# Fitting a nanobody to an HxlR-type helix-turn-helix protein

This site asked one small binder to deal with two kinds of chemistry. The target, a bacterial HTH hxlR-type domain-containing protein, presented arginines and other polar side chains, which are costly to strip of water, alongside an exposed phenylalanine and a proline-rich loop with few hydrogen-bond donors. Every structure and every change in binding described here came from computational prediction, and none was measured at the bench.

Target sequence: MLIITMLGDGPRRFNELKRMVNGVSQRMLTLSLRGLERDGLITRTVTPSTPPRVDYELTELGRSLLGTVSALSAWALENQGEIQKARTAFDASVQ

Starting nanobody: QVQLVETGGGLVQAGGSLRLSCATSGFTLSDYVNGWYRQAPGKERELVASILLDGDIVYADSVKGRFTISRDNAKNTISLEMNSLKPDDTAVYYCNIHDPGNDSDINWGQGTQVTVSS

Modelled complex:
């Protein structure tokens, strides 16, 4: 979900994605990107420079998911106050 | 302390074979992009072969089918098997290990000379 959003403005290098997803390990990022590639949501382009450059970009399918993710995020932001009220009530009830 | 040391270079006749080895210390090789590069006199350093983080291998078009990169994680070595060598393969060959998550973490060996005579 987060990686799809990070690619919304165009292709990103591996190190850019790692910096944008603070605290993610290289292993977890590599596995996530491979899964997204397997699902047809992103493409990987390797440029044989010094050192090799690897870029990731949304496919058409991946870009269609970006709209769905954006709608979910908008819903979460719109309902944040109600969610926080519910959390507060729940936390108080377990005391 | 991190170190990269290339061995296996030398003089070989066209059509011959060489095996280069890069001994590394201070690295867990699978956490890095590993590669071999070469630089001929008067030319820029170019990629020969690389092993990416996910294990996929990239070769320069000029060496596909002739060169094979491999890695032995237990021995901390990166190897380049070079077959059907041509005079155009003459260059200094460098081992490289870099962290794709950190642009400043790029590590080069000292290089080993490969000379292919016609």

Residues are numbered sequentially along each chain, without an antibody numbering scheme. In the starting model, the nanobody's CDR2 faced target F14, R34 and R44, its CDR3 reached target R13 and N15, and its framework lay against the target loop from P48 to P52. Each variant was made from the running best and compared with it.

## D31→N and P100→E

The first variant combined D31→N in CDR1 with P100→E in CDR3. Binder D31 had made a backbone hydrogen bond to target Q26, and binder P100 had rested against target F14. Predicted affinity was far higher, and both mutations were carried forward.

N31 only grazed target Q26, but E100 formed a salt bridge with target R13 and hydrogen bonds with target N15, including its backbone. Elsewhere, binder S30 bonded to target Q26 while binder D99 let go of it, binder S50 and L52 met target P52, and binder D54 and D56 lost their salt bridges to target R34. A new polar anchor in CDR3 is a plausible explanation, although neither mutation was tested alone.

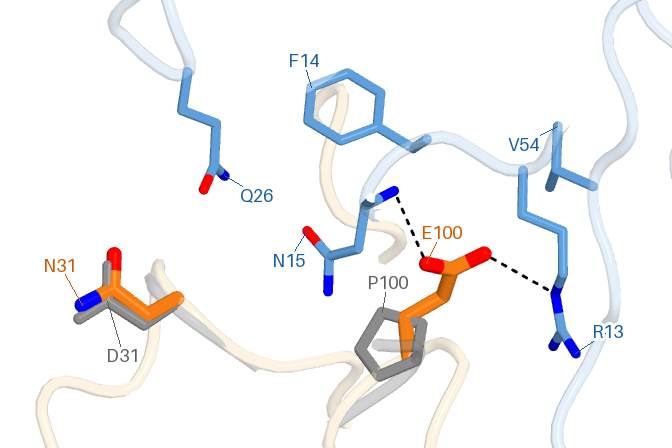
P100→E and D31→N near target R13, F14, N15 and Q26, with the old binder laid onto the new pose, old side chains in gray, new ones in orange and target residues in blue. The close-ups each come from a single predicted structure, whose polar contacts are dashed; some don't hold up in repeat predictions, and the text doesn't count them.

## I106→V

Binder I106, in CDR3, lay just within reach of target P51, and I106→V shortened it by one carbon. The variant ranked worse, so isoleucine stayed. Valine made no consistent contact with the target, which suggests that even a marginal nonpolar contact had been useful in this background.

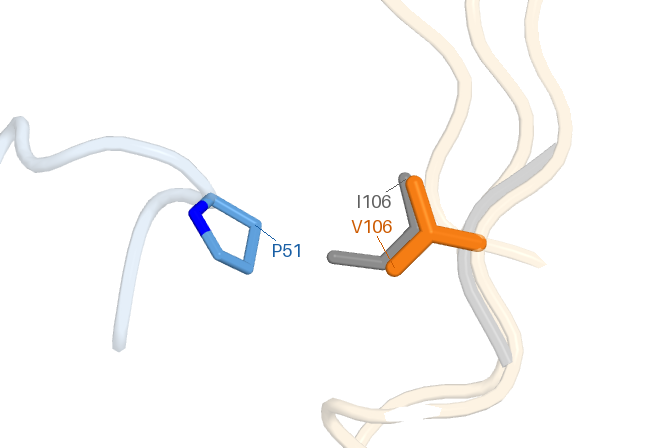
I106→V beside target P51.

## D54→I and D56→L

These mutations made two CDR2 aspartates hydrophobic. Both had formed salt bridges with target R44, and binder D54 had also contacted target T30, R34 and Y56. The pair ranked far lower and was dropped.

The variant could not be placed reliably on the target, leaving no new contacts to interpret. Aliphatic side chains cannot compensate an arginine's charge, so removing both partners of target R44 was probably costly.

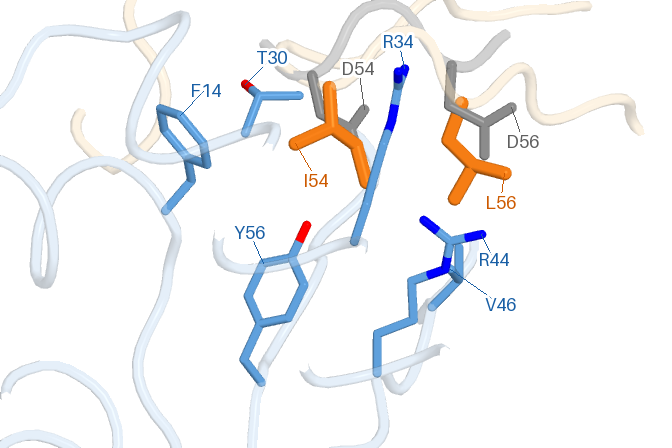
D54→I and D56→L with target T30, R34, R44 and Y56.

## D54→E, D56→S and D99→L

Here D54→E lengthened one of the CDR2 acids paired with target R44, and D56→S replaced the other with a small neutral residue. In CDR3, D99→L changed a residue that only brushed target N15. Predicted affinity was much lower, and the running best stood.

No dependable binding mode emerged. The loss of two negative charges near a basic surface may have been responsible, but the three effects could not be separated.

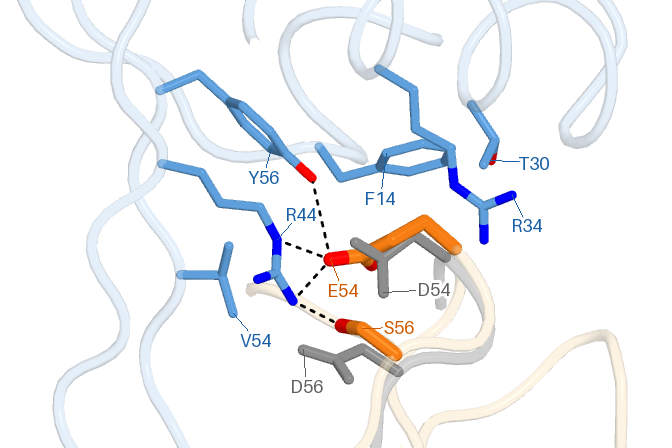
D54→E and D56→S near target R34, R44 and Y56.

## V33→F

Binder V33, in CDR1, had no persistent contact with the target, and V33→F put an aromatic ring in its place. This variant ranked higher and became the running best.

F33 packed against target P52. Around it, binder Y37 gained contact with target P51, binder L52 with target V46, and binder L47 made a backbone hydrogen bond to target T50, though binder D54 lost its bond to target Y56. Aromatic faces sit well against proline rings, and phenylalanine probably bridged a gap that valine was too short to fill.

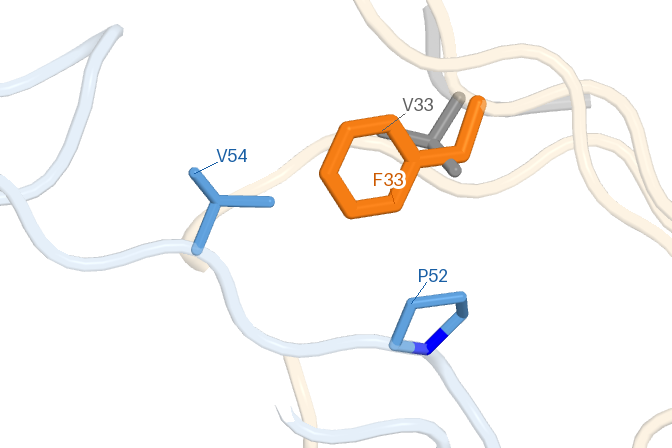
V33→F with target P52 and V54.

## L53→Y

In CDR2, binder L53 lay against target F14 and made a backbone hydrogen bond to target Q26. With L53→Y, the design ranked far worse, and leucine was retained.

Tyrosine kept both interactions and added packing against target Q26, while binder D54 and D56 regained salt bridges to target R34. Binder E100, however, lost a hydrogen bond and its packing with target N15. The larger ring may have shifted the binder at the expense of CDR3, but the contacts alone did not explain so large a drop.

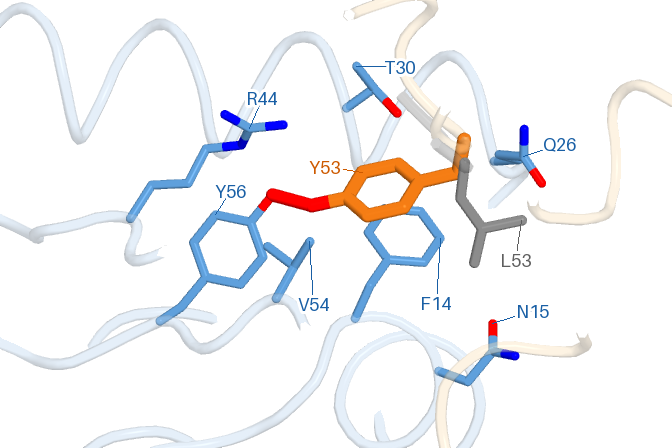
L53→Y among target F14, N15, Q26 and T30.

## L53→H, D56→Q and E100→S

L53→H altered the binder's contact with target F14, D56→Q neutralized a partner of target R44, and E100→S removed the carboxylate that engaged target R13, F14 and N15. The combination ranked far lower and was set aside.

Its placement was too uncertain to assign contacts. Both CDR2 and CDR3 may have been weakened, and no one mutation could be blamed.

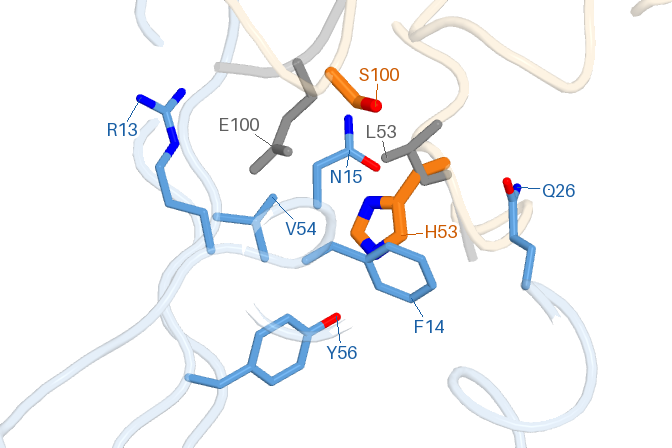
E100→S and L53→H near target R13, F14, N15 and Q26, with the variant laid onto the earlier design's pose.

## L53→Y, E100→L and I106→F

L53→Y, beside target F14, now came with two CDR3 mutations. E100→L replaced the acid paired with target R13, and I106→F enlarged a residue that by now packed against target P51. Predicted affinity was far lower, and none of the three was kept.

The complex had no well-defined arrangement. Tyrosine had already been unfavorable alone, and leucine at binder position 100 presumably added to the cost by giving up side-chain hydrogen bonds. The effect of binder F106 remained unknown.

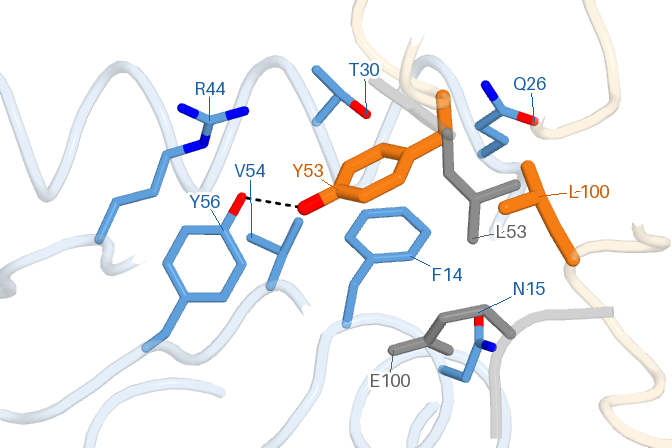
L53→Y and E100→L with target F14, N15 and Q26.

## L52→G, V58→L and E100→P

In CDR2, L52→G deleted a side chain touching target V46 and P52, and V58→L enlarged another neighbor of target V46. E100→P restored the original CDR3 proline in place of the acid at target R13 and N15. This variant ranked much worse, leaving the running best unchanged.

No trustworthy pose was obtained. Losing nonpolar packing and a polar anchor together would be a reasonable explanation.

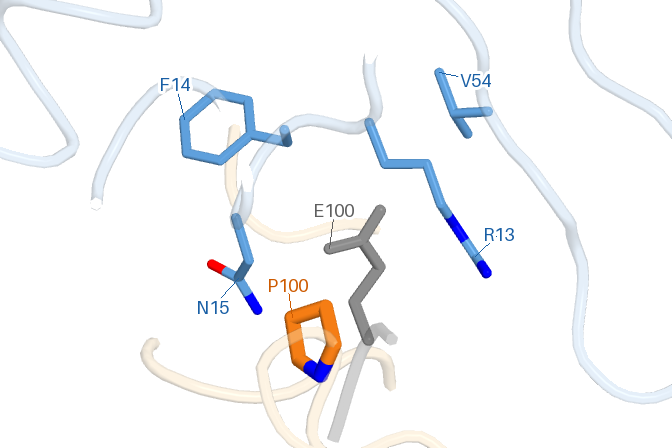
E100→P near target R13, F14 and N15, with the variant laid onto the earlier design's pose.

## D54→E, G101→D and I106→L

D54→E extended the CDR2 acid that contacted target T30, R34 and R44. In CDR3, G101→D added an acid where glycine had skimmed target R13, and I106→L reshaped the residue against target P51. Predicted affinity was higher, and all three entered the running best.

Binder E54 formed salt bridges with both target R34 and R44, hydrogen-bonded to target Y56 and packed against target F14. Binder D101 bonded to target N15 and paired with target R19. Meanwhile, binder L106 made no lasting contact, and binder E100 gave up some hydrogen bonding to target N15.

The acids probably helped by reaching more of the target's arginines, although their contributions were not isolated. D54→E had also appeared in a much poorer variant, which lacked binder D56 and D99, so its context evidently mattered.

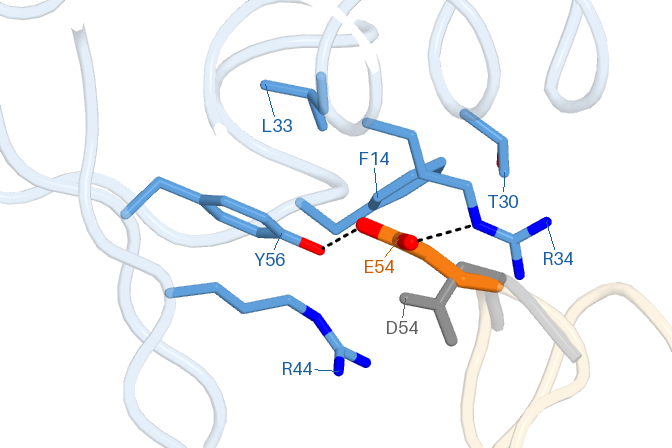
D54→E among target F14, T30, R34, R44 and Y56.

## S50→Y and E100→N

S50→Y enlarged a small CDR2 residue lying against target P52. E100→N shortened and neutralized the CDR3 residue that packed on target R13 and F14 and bonded to the backbone of target F14 and N15. The variant ranked far lower and was discarded.

Its docking was uncertain. Tyrosine may have crowded the proline loop, asparagine may have fallen short of the target backbone, or both.

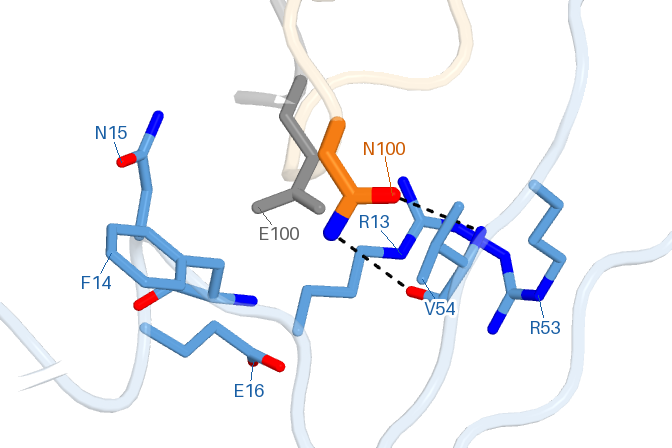
E100→N beside target R13, F14, N15 and E16.

## L53→S

L53→S put a small polar side chain in place of the CDR2 leucine that covered target F14 and bonded through its backbone to target Q26. Predicted affinity was much lower, so leucine stayed.

Serine retained only a glancing contact with target Q26, and binder S50 came away from target P52. Together with the tyrosine result, this suggested that the space beside target F14 suited a medium-sized nonpolar side chain.

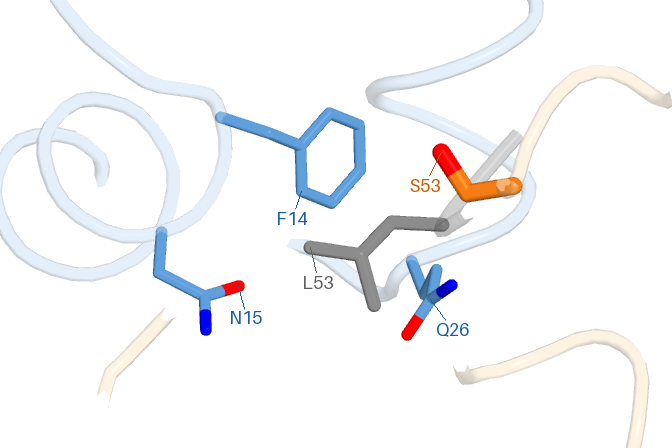
L53→S with target F14, N15 and Q26.

## E54→D, G55→D and E100→L

E54→D shortened the CDR2 acid spanning target R34 and R44, and G55→D added an acid at a neighboring position with no regular target contact. E100→L removed the CDR3 carboxylate bound to the backbone of target F14 and N15. The design ranked far worse and was not pursued.

No reliable complex was predicted. Since net charge was unchanged, the placement of the acids probably mattered, though replacing glycine could also have strained the CDR2 turn.

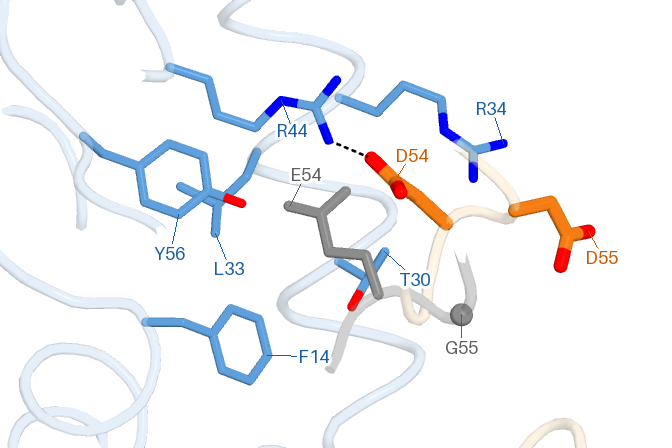
E54→D and G55→D near target T30, R34, R44 and Y56.

## D101→Y

Binder D101, in CDR3, had a hydrogen bond to target N15 and a salt bridge with target R19. D101→Y ranked far lower than the running best, which kept its aspartate.

Tyrosine packed against target N15 and E16 and bonded to the latter's backbone, but the salt bridge and the hydrogen bond to target N15 were gone. The new contacts apparently could not repay the loss of the carboxylate.

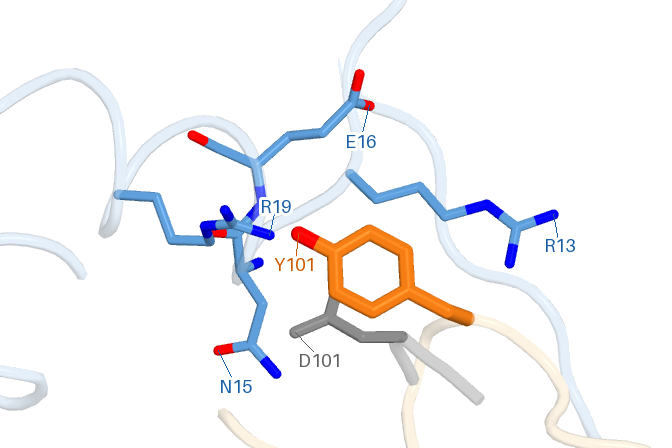
D101→Y with target R13, N15, E16 and R19.

## N31→G and V58→Y

N31→G removed a CDR1 side chain at the fringe of target K18 and Q26, while V58→Y enlarged the CDR2 residue against target V46. Predicted affinity was essentially unchanged, and the mutations were not adopted.

G31 still grazed target Q26, and Y58 packed against target P48 instead. Binder F33 and W108 gained contacts with target V54 and T50, respectively, while binder L47 lost its bond to target T50 and binder S50 left target P52. These gains and losses may have roughly cancelled.

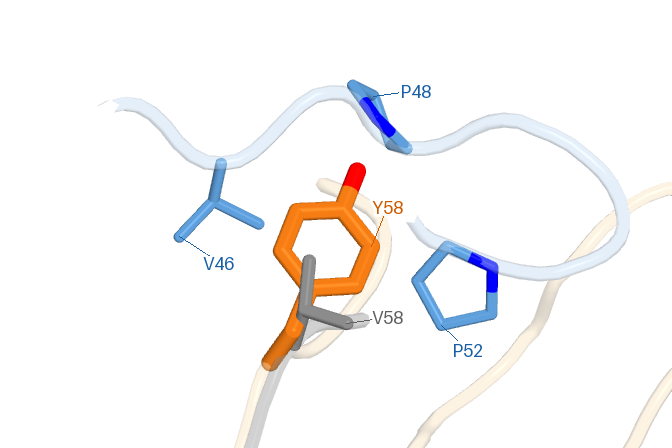
V58→Y near target V46, P48 and P52.

## L52→V, E54→V and D101→E

In CDR2, L52→V trimmed the residue against target V46 and P52, and E54→V removed the acid between target R34 and R44. In CDR3, D101→E lengthened the partner of target N15 and R19. The variant ranked much worse and was not kept.

Its position on the target was unresolved. The missing carboxylate at binder position 54 was a likely contributor, but the other mutations could not be excluded.

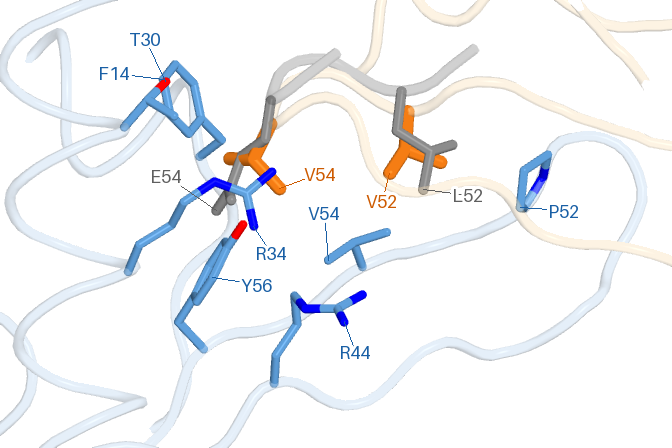
E54→V and L52→V with target F14, R34, R44 and P52.

## The resulting design: D31→N, V33→F, D54→E, P100→E, G101→D and I106→L

The overall best carried these six mutations. It ranked far better than the starting nanobody, and its interface was predicted with confidence.

Final sequence: QVQLVETGGGLVQAGGSLRLSCATSGFTLSNYFNGWYRQAPGKERELVASILLEGDIVYADSVKGRFTISRDNAKNTISLEMNSLKPDDTAVYYCNIHDEDNDSDLNWGQGTQVTVSS

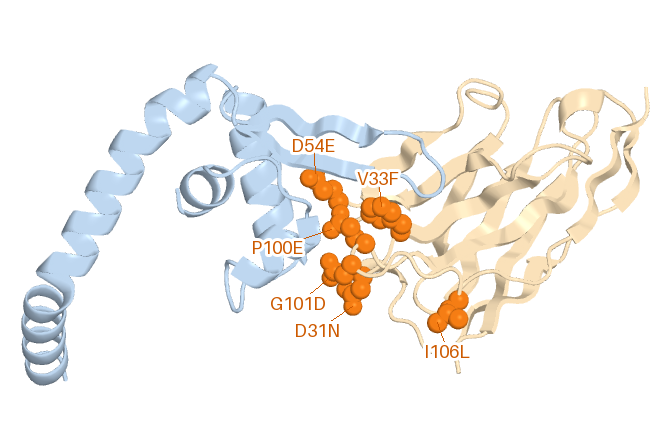
The whole final complex, with the target in pale blue, the binder in pale orange and side chains that differ from the start as orange spheres.

## What this target wants from a binder

The predictions favored well-placed acids on both sides of a hydrophobic contact. In CDR2, binder E54 reached target R34 and R44, with binder D56 also pairing with target R44. In CDR3, binder E100 engaged the backbone of target F14 and N15, and binder D101 met target N15 and R19. Of these acids, only D101 was tested alone, so the case for the others rested on contacts and combined mutations. Between the two groups, leucine at binder position 53 suited target F14 far better than tyrosine or serine did.

Along the target's proline-rich loop and neighboring V46, the favored surface was largely aromatic and aliphatic. Binder F33 helped on its own, alongside contacts from binder Y37, L47, S50, L52, V58 and H98. Binder positions 31 and 58 tolerated one joint change, while the evidence at 106 was mixed.

The predictions argued against replacing the interface acids with neutral residues, and against a bulkier or more polar side chain at binder position 53. They favored added bulk where it filled unused space beside the prolines and left the charge pairs intact.